Student: A methionine in a loop of the target, a staphylococcal enterotoxin family protein, lies right against this nanobody's CDR3. Here are the sequences.

Target: MTHDLLFHDMFLNDASKKDFKVEFENEALSNEFINKNIDIYAGSYSYECHGGETNKTQCSYGGVTLSDNNKYDDYKNIPCNLWIDGHQTEIELTAVKTKKKIVTIQELDVQLRNYLSEKYKLYEKGGDIVKGYVKYHNDDEKNVEYDFYNLNGEYGHEVLKMYADNKTINSDKLHLDIYLFKS

Starting nanobody: QVQLVESGGGLVQPGGSLRLSCAASGSTFDTFLNGWYRQAPGKQRELVAHILINGRIYYADSVKGRFTISRDNAKNTVYLQMNSLKPEDTAVYYCNERSSRRDEDDPGLIRIRFSWGQGTQVTVSS

Here is the predicted structure of the unmutated complex.
Amino acid sequence: MTHDLLFHDMFLNDASKKDFKVEFENEALSNEFINKNIDIYAGSYSYECHGGETNKTQCSYGGVTLSDNNKYDDYKNIPCNLWIDGHQTEIELTAVKTKKKIVTIQELDVQLRNYLSEKYKLYEKGGDIVKGYVKYHNDDEKNVEYDFYNLNGEYGHEVLKMYADNKTINSDKLHLDIYLFKS
Amino acid sequence: QVQLVESGGGLVQPGGSLRLSCAASGSTFDTFLNGWYRQAPGKQRELVAHILINGRIYYADSVKGRFTISRDNAKNTVYLQMNSLKPEDTAVYYCNERSSRRDEDDPGLIRIRFSWGQGTQVTVSS
């Protein structure tokens, strides 16, 4: 029942306030953030949902970090290597970035998918890309790997339940290897 | 800076009553005087009651029917009327204020901040 953080009357981008709900896969995850100063990365992919006390509820999955002592002064660009059909391809230095020391993989993955969608029509009908995945490398930890097409053929900025685990990674010594395939 | 001052705590016998007050100063447009929490020795701070900006009120199950929260927006003050007090209500009572704001530098980021007062002791002796 308490897998979620619910914030009533949040001031967001517009003149009206909205209820905001962050969903987690279990209560232990959400309990870490109750009544804490937090940062929620969700503005670019949140969606209207049910479950708030008003008709104006916004929802997201995970993307929560504690705020205290978790920021660098400037953005850190996360190194990314892109391979299309096995050929290394240039990717913009600023495609994925964060100011956070401990960052959710969701925050990085949303940025990456937005970039690839704009540049390569990752999720558009008739686009050239048919398969792809990303590996999140941290020098001292096991890699995390996401398939870009494991969401029942749906894509875009809609809800991605895989982020509900709120998985985090240290932004130091992190790099991404991205593999796309055109058939 | 937001500053929160609790008052009204004290020593009371079981079945007695106390009225707590929390005055806020330095609030901005994006802040909201939220309500009351309490922390007993050796326990985590827990929600007691809060009042939403639209006037809706929430109470913890342990205090429903005994405690009443109210707000005076003109004085920027929140009150907690505590009746039928029990020894298990003994705790330091805190008020808080929440803010939420989209980050100036990162438009995808929403910041939630809580401000806390220093607390007022409530002791219910048996």

How should I read what follows?

Tutor: Every structure and effect here is a model's prediction, plausible but unverified by experiment. Numbering runs sequentially along each chain, with no antibody scheme. Each round mutates the nanobody's parent sequence, meaning the best design so far.

Student: Would you expect Phe114Asn to help this binder engage the target?

Tutor: No, it should hinder engagement. In CDR3, Phe114 rests against the target's Asn35 and Lys36, and its backbone hydrogen-bonds to Asn37. The mutant has no reliable pose, so lost ring packing is only a possible explanation.

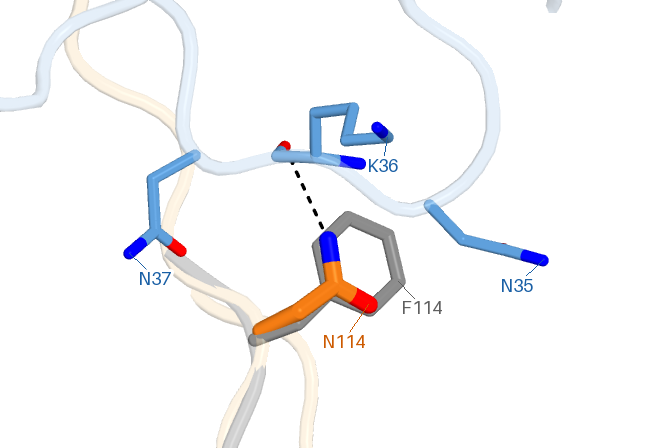
Phe114Asn beside target Asn35, Lys36 and Asn37, with the old side chain gray, the new one orange and target residues blue. Here and below, any dashes link polar atoms that lie close in one sampled model; a bond that most other predictions lack is treated as absent in the text.

Student: Should Arg101Leu/Pro107Tyr/Arg113Leu go into affinity maturation?

Tutor: No, it is predicted to undermine binding badly, and the model cannot place it confidently. Within CDR3, Arg101 and Pro107 only graze the target, whereas Arg113 forms a salt bridge with target Asp39 and hydrogen-bonds to Ser67 and the Ile38 backbone. Leucine can do neither, which makes it a suspect, though nothing isolates it.

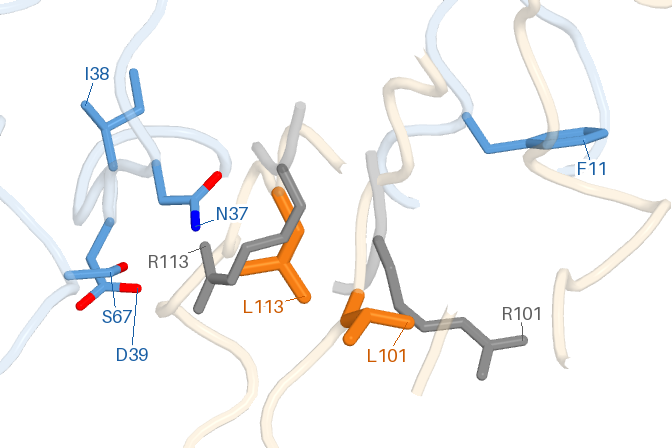
Arg113Leu and Arg101Leu with target Phe11, Asn37, Ile38, Asp39 and Ser67.

Student: Would the binder bind better or worse after Leu109Asp?

Tutor: Better, by prediction, so this becomes the parent sequence. The CDR3 leucine lies against the target's Asp39, Tyr41 and Lys100. Aspartate forms salt bridges with Lys100 and Lys71, which presumably outweigh its closeness to the target's acidic Asp39 and Glu107.

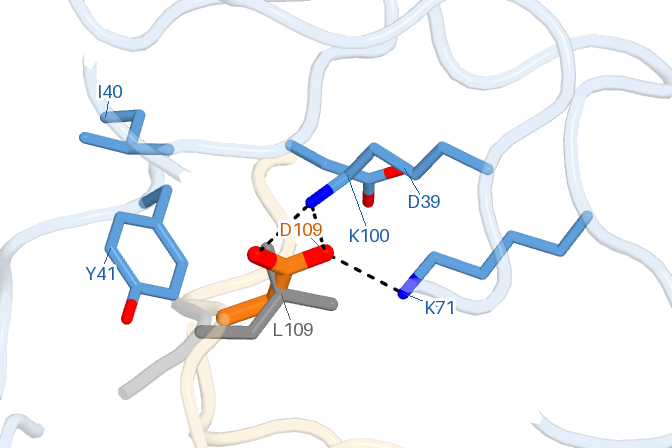
Leu109Asp among target Asp39, Tyr41, Lys71 and Lys100.

Student: Tell me plainly whether Ile112Trp helps or harms binding.

Tutor: It harms predicted binding severely. Ile112 in CDR3 nestles among the target's Phe7, Met10, Ile38 and Ile40 while pairing backbones with Ile38. No dependable pose emerges with tryptophan, which is probably too bulky for that hydrophobic patch.

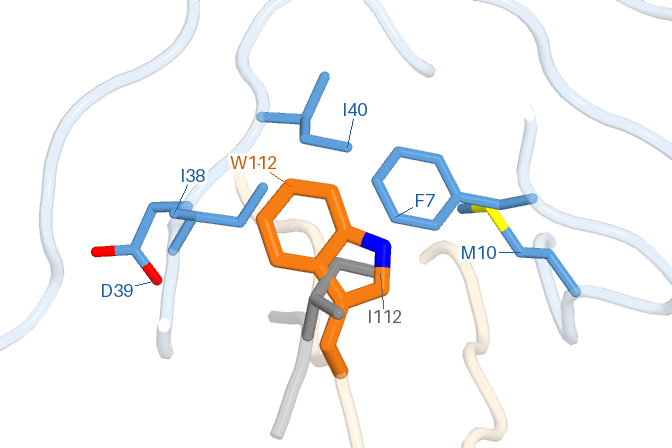
Ile112Trp laid onto the earlier pose, with target Phe7, Met10, Ile38 and Ile40.

Student: With Asp109 in place, would you expect Phe114Asn to help?

Tutor: No, it should hinder engagement greatly. Asparagine keeps the contacts with target Asn35 and Asn37 and trades packing on Lys36 for a hydrogen bond to its backbone. Elsewhere, binder Arg98, Asp105 and Asp106 lose hydrogen bonds as other contacts form. The local changes don't explain so large a drop.

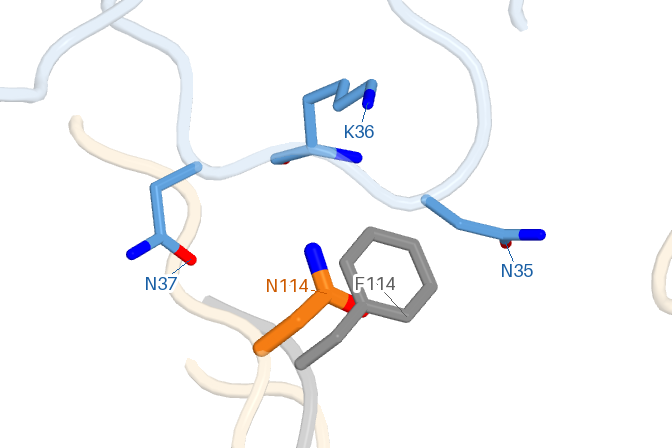
Phe114Asn beside target Asn35, Lys36 and Asn37.

Student: Does Gly108Ile/Asp109Tyr/Arg113Ile belong in affinity maturation?

Tutor: No, it seems to weaken modelled binding. Ile108 adds packing against target Tyr41 and Ser44, and Tyr109 hydrogen-bonds to target Glu107. But the salt bridges from position 109 disappear, and Ile113 retains only packing on target Asn37. Lost charge pairing may outweigh the added packing, though the blame can't be divided.

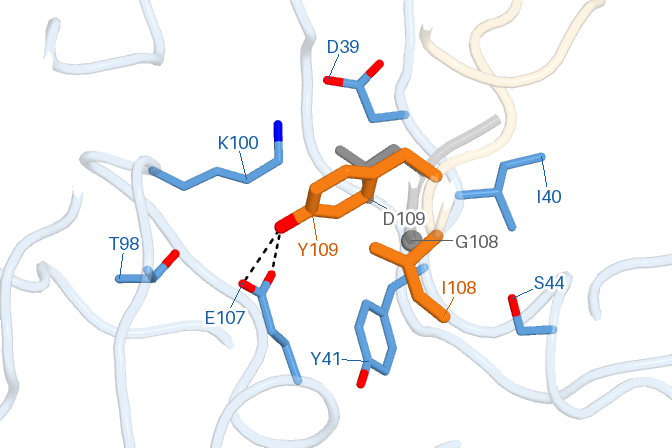
Asp109Tyr and Gly108Ile with target Asp39, Tyr41, Ser44, Lys100 and Glu107.

Student: Is binding better or worse after Asp30Arg/Ile53Ser/Arg111His?

Tutor: Better, the model predicts, and all three enter the parent sequence. In CDR2, Ile53 only brushes target Asp9, while serine hydrogen-bonds to it through both side chain and backbone. Arg30 in CDR1 makes no lasting contact, and His111 in CDR3, like the arginine before it, touches only lightly. Serine is the plausible contributor, but it isn't tested alone.

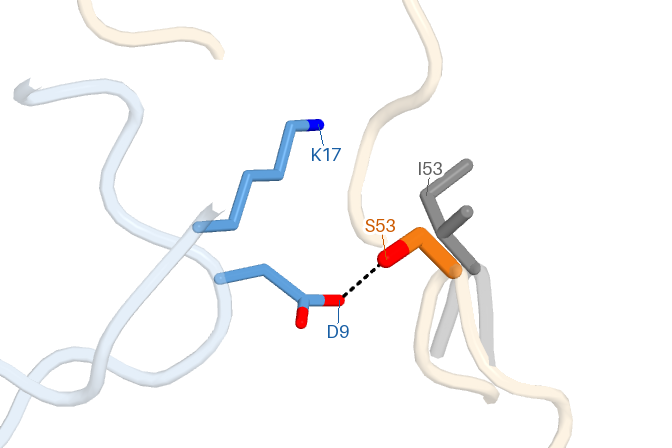
Ile53Ser near target Asp9 and Lys17, with the old binder laid onto the new pose.

Student: Does Arg56Asn/Tyr58Val/Ile110Val help or harm?

Tutor: It harms binding in the prediction. CDR2 loses both the Arg56 salt bridge and the Tyr58 packing with target Glu53. In CDR3, Val110 preserves backbone pairing with target Ile40 but, being shorter, no longer packs against Met10, Leu12 and Gly43. Either region could be responsible.

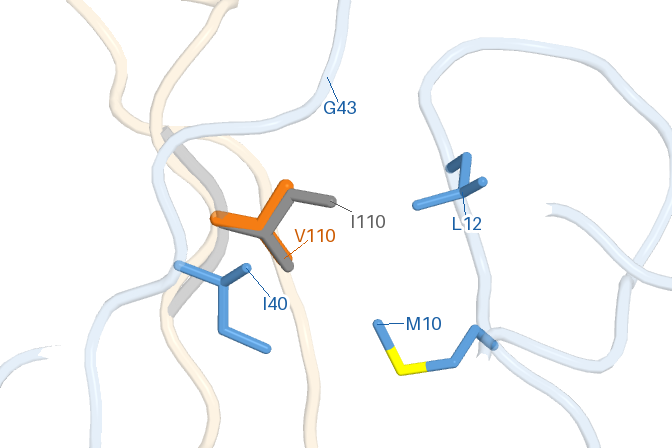
Ile110Val with target Met10, Leu12, Ile40 and Gly43.

Student: Would you expect Arg56Asn alone to help engagement?

Tutor: No, predicted engagement seems unaffected, and the parent sequence stays. The salt bridge to target Glu53 vanishes at no apparent cost, perhaps because water competes well for those charges. That shifts suspicion for the previous round toward the two valines.

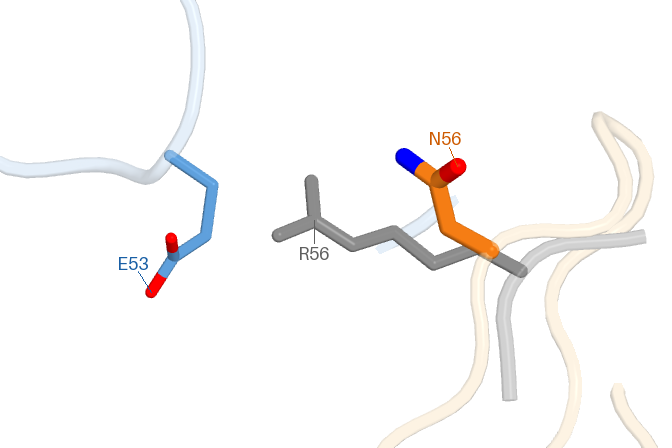
Arg56Asn beside target Glu53.

Student: Should the reversion Arg30Asp go into affinity maturation?

Tutor: It's optional, since computed binding is about the same, and Arg30 stays. Aspartate gains a backbone hydrogen bond to target Lys17, where arginine has no stable contact. So Arg30 probably isn't what drives the gain from Asp30Arg/Ile53Ser/Arg111His.

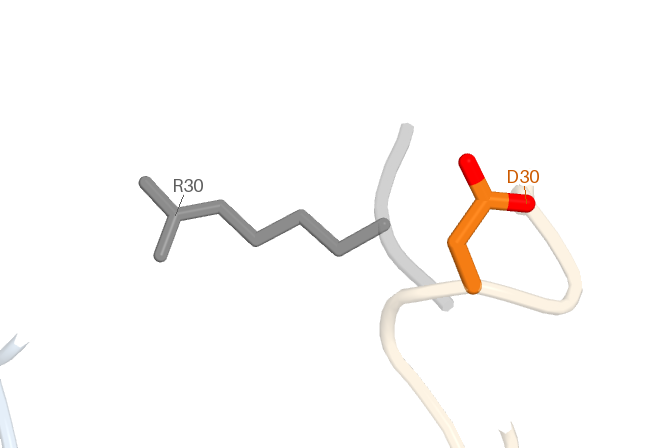
Arg30Asp with the old binder laid onto the new pose and no target residue near enough to draw.

Student: Would it bind better or worse after Arg56Lys?

Tutor: Neither, it should be similar. Lysine keeps the positive charge and the salt bridge to target Glu53, while losing arginine's packing there. With asparagine also tolerated, this position looks permissive.

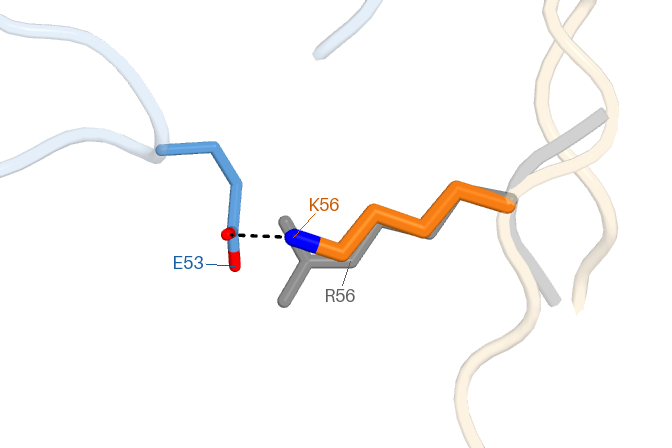
Arg56Lys beside target Glu53.

Student: Plainly, does Arg30Leu/Leu33Val/Ser100Asn help or harm?

Tutor: Neither, really, as modelled, so it isn't kept. In CDR1, Leu30 stays clear of the target, and Val33 packs on target Asp9 where leucine skimmed His8. In CDR3, Asn100 still touches target Met10 but lacks serine's hydrogen bond to the Phe11 backbone. Small gains and losses may cancel.

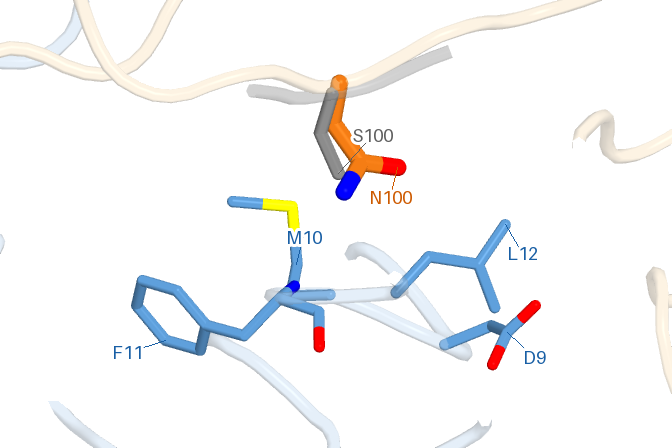
Ser100Asn with target Asp9, Met10, Phe11 and Leu12.

Student: Would you expect Asp103Phe to help?

Tutor: No, it should hinder engagement severely. This CDR3 aspartate only just reaches target Lys99, and phenylalanine makes no persistent contact. However, binder Gly108 loses its backbone hydrogen bonds to target Ala42 and Gly43, suggesting that the mutation disturbs the loop's shape.

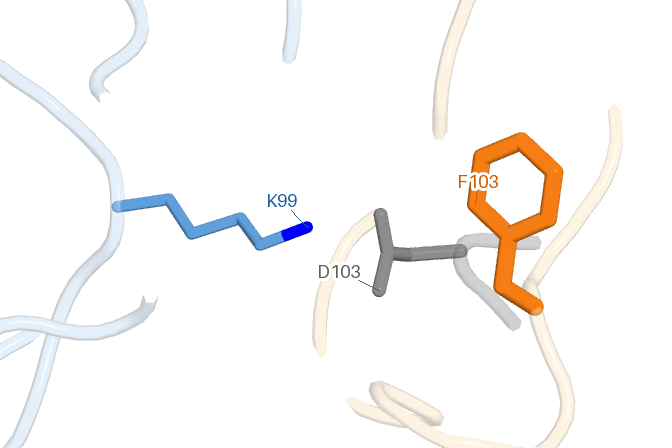
Asp103Phe near target Lys99.

Student: Should Arg102Lys go into affinity maturation?

Tutor: Optional; predicted binding seems unaffected, and Arg102 stays. At this CDR3 position, both residues pack against target Leu12 and hydrogen-bond to its backbone. A long side chain ending in a hydrogen-bond donor appears sufficient.

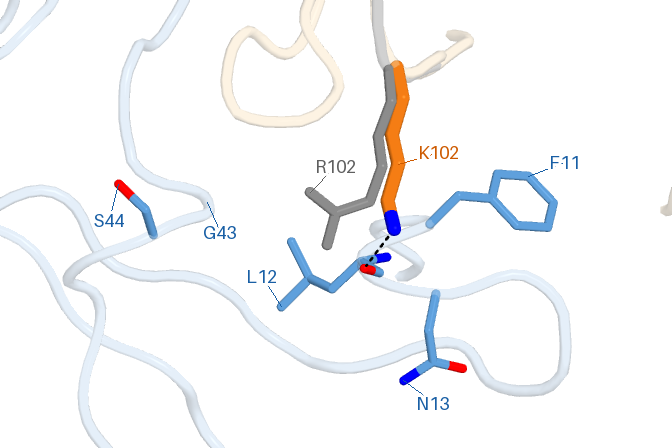
Arg102Lys with target Phe11, Leu12, Asn13 and Gly43.

Student: Better or worse after Asp103Arg?

Tutor: Much worse, the prediction says. Arginine finds no steady partner, and neighbouring Arg102 loses its packing on target Leu12. Direct contacts explain little. Since phenylalanine fares badly too, the aspartate may support the loop's conformation, or its negative charge may suit the region around target Lys99.

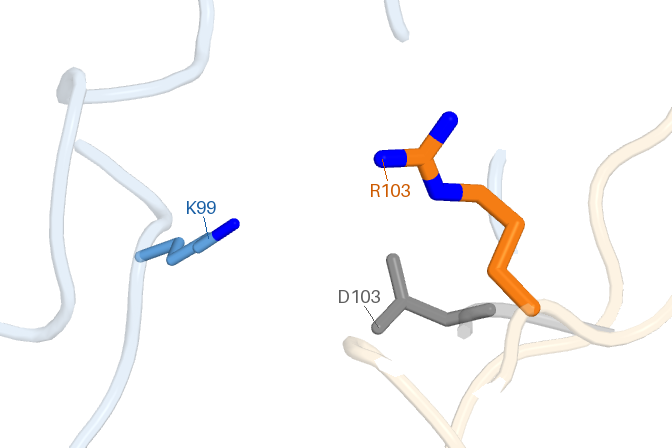
Asp103Arg near target Lys99.

Student: On the current parent sequence, does Phe114Asn help or harm?

Tutor: It helps predicted binding and is carried forward. Ring packing on target Asn35 and Lys36 gives way to a hydrogen bond with the Lys36 backbone, and the bond to Asn37 remains. That new bond also appears when this mutation fares very badly, so it can't explain the reversal. The parent sequence has since gained Arg30, Ser53 and His111, so the effect seems to depend on background.

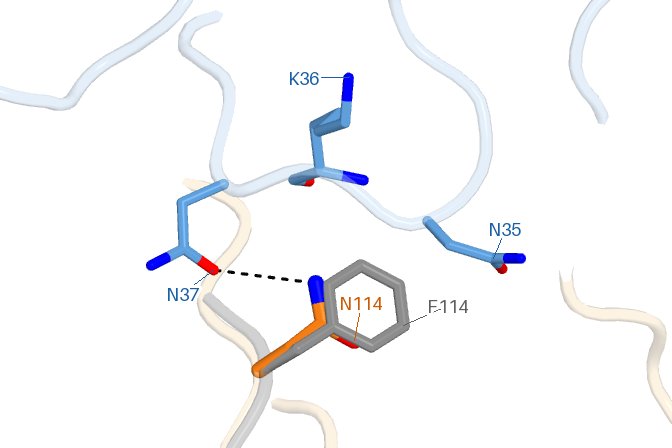
Phe114Asn beside target Asn35, Lys36 and Asn37.

Student: Would you expect Tyr58Asn to help engagement?

Tutor: No, modelled engagement seems unchanged, so Tyr58 stays. Its packing on target Glu53 disappears with no evident penalty. That points to Ile110Val as the likelier culprit in Arg56Asn/Tyr58Val/Ile110Val, although the substitution at 58 and the background both differ.

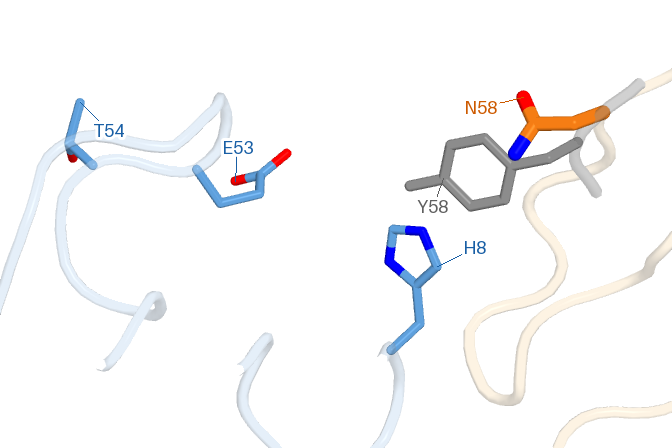
Tyr58Asn with target His8, Glu53 and Thr54.

Student: Should Ser53Asn/Asp109Trp/Asn114Gly go into affinity maturation?

Tutor: No, it is expected to undermine binding. Asn53 touches target Lys17 but gives up serine's hydrogen bonds to Asp9. Trp109 packs broadly and hydrogen-bonds to target Asp39, yet forfeits the salt bridge to Lys100. Gly114 cannot bond to the target's Lys36 backbone as asparagine does. Together, these polar losses may outweigh the extra packing.

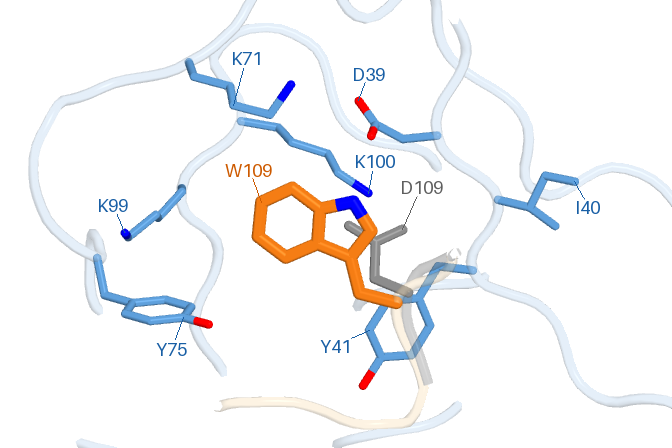
Asp109Trp among target Asp39, Tyr41, Lys71, Lys99 and Lys100.

Student: Which design comes out best overall?

Tutor: The one carrying Asp30Arg/Ile53Ser/Leu109Asp/Arg111His/Phe114Asn. It is predicted to bind far better than the starting nanobody, with moderate confidence in its interface.

Final nanobody: QVQLVESGGGLVQPGGSLRLSCAASGSTFRTFLNGWYRQAPGKQRELVAHILSNGRIYYADSVKGRFTISRDNAKNTVYLQMNSLKPEDTAVYYCNERSSRRDEDDPGDIHIRNSWGQGTQVTVSS

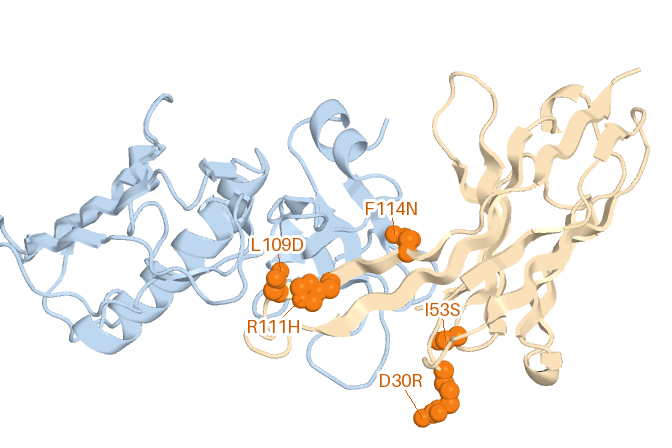
The final complex, with the target pale blue, the binder pale orange and side chains that differ from the start as orange spheres.

Student: So what does this target want from a binder?

Tutor: The predictions favor a CDR3 that pairs its backbone with the target strand at Ile38 and Ile40. Binder positions 110 and 112 suit isoleucine, packed against the hydrophobic patch around target Met10. Beside them, the predictions favor aspartate at 109, facing target Lys100, and probably arginine at 113, facing Asp39. Asp103 is worth keeping despite its scant contact.

In CDR2, a small hydrogen-bond donor such as Ser53 appears to suit target Asp9. Asparagine at binder position 114 is favored only once Arg30, Ser53 and His111 are present. Positions 30, 56 and 58 look tolerant, and 102 accepts arginine or lysine.

The predictions argue against tryptophan at 112 and against phenylalanine or arginine at 103. Less certainly, because these mutations come in groups, they discourage shortening Ile110 or trading the charges at 109 and 113 for hydrophobic bulk.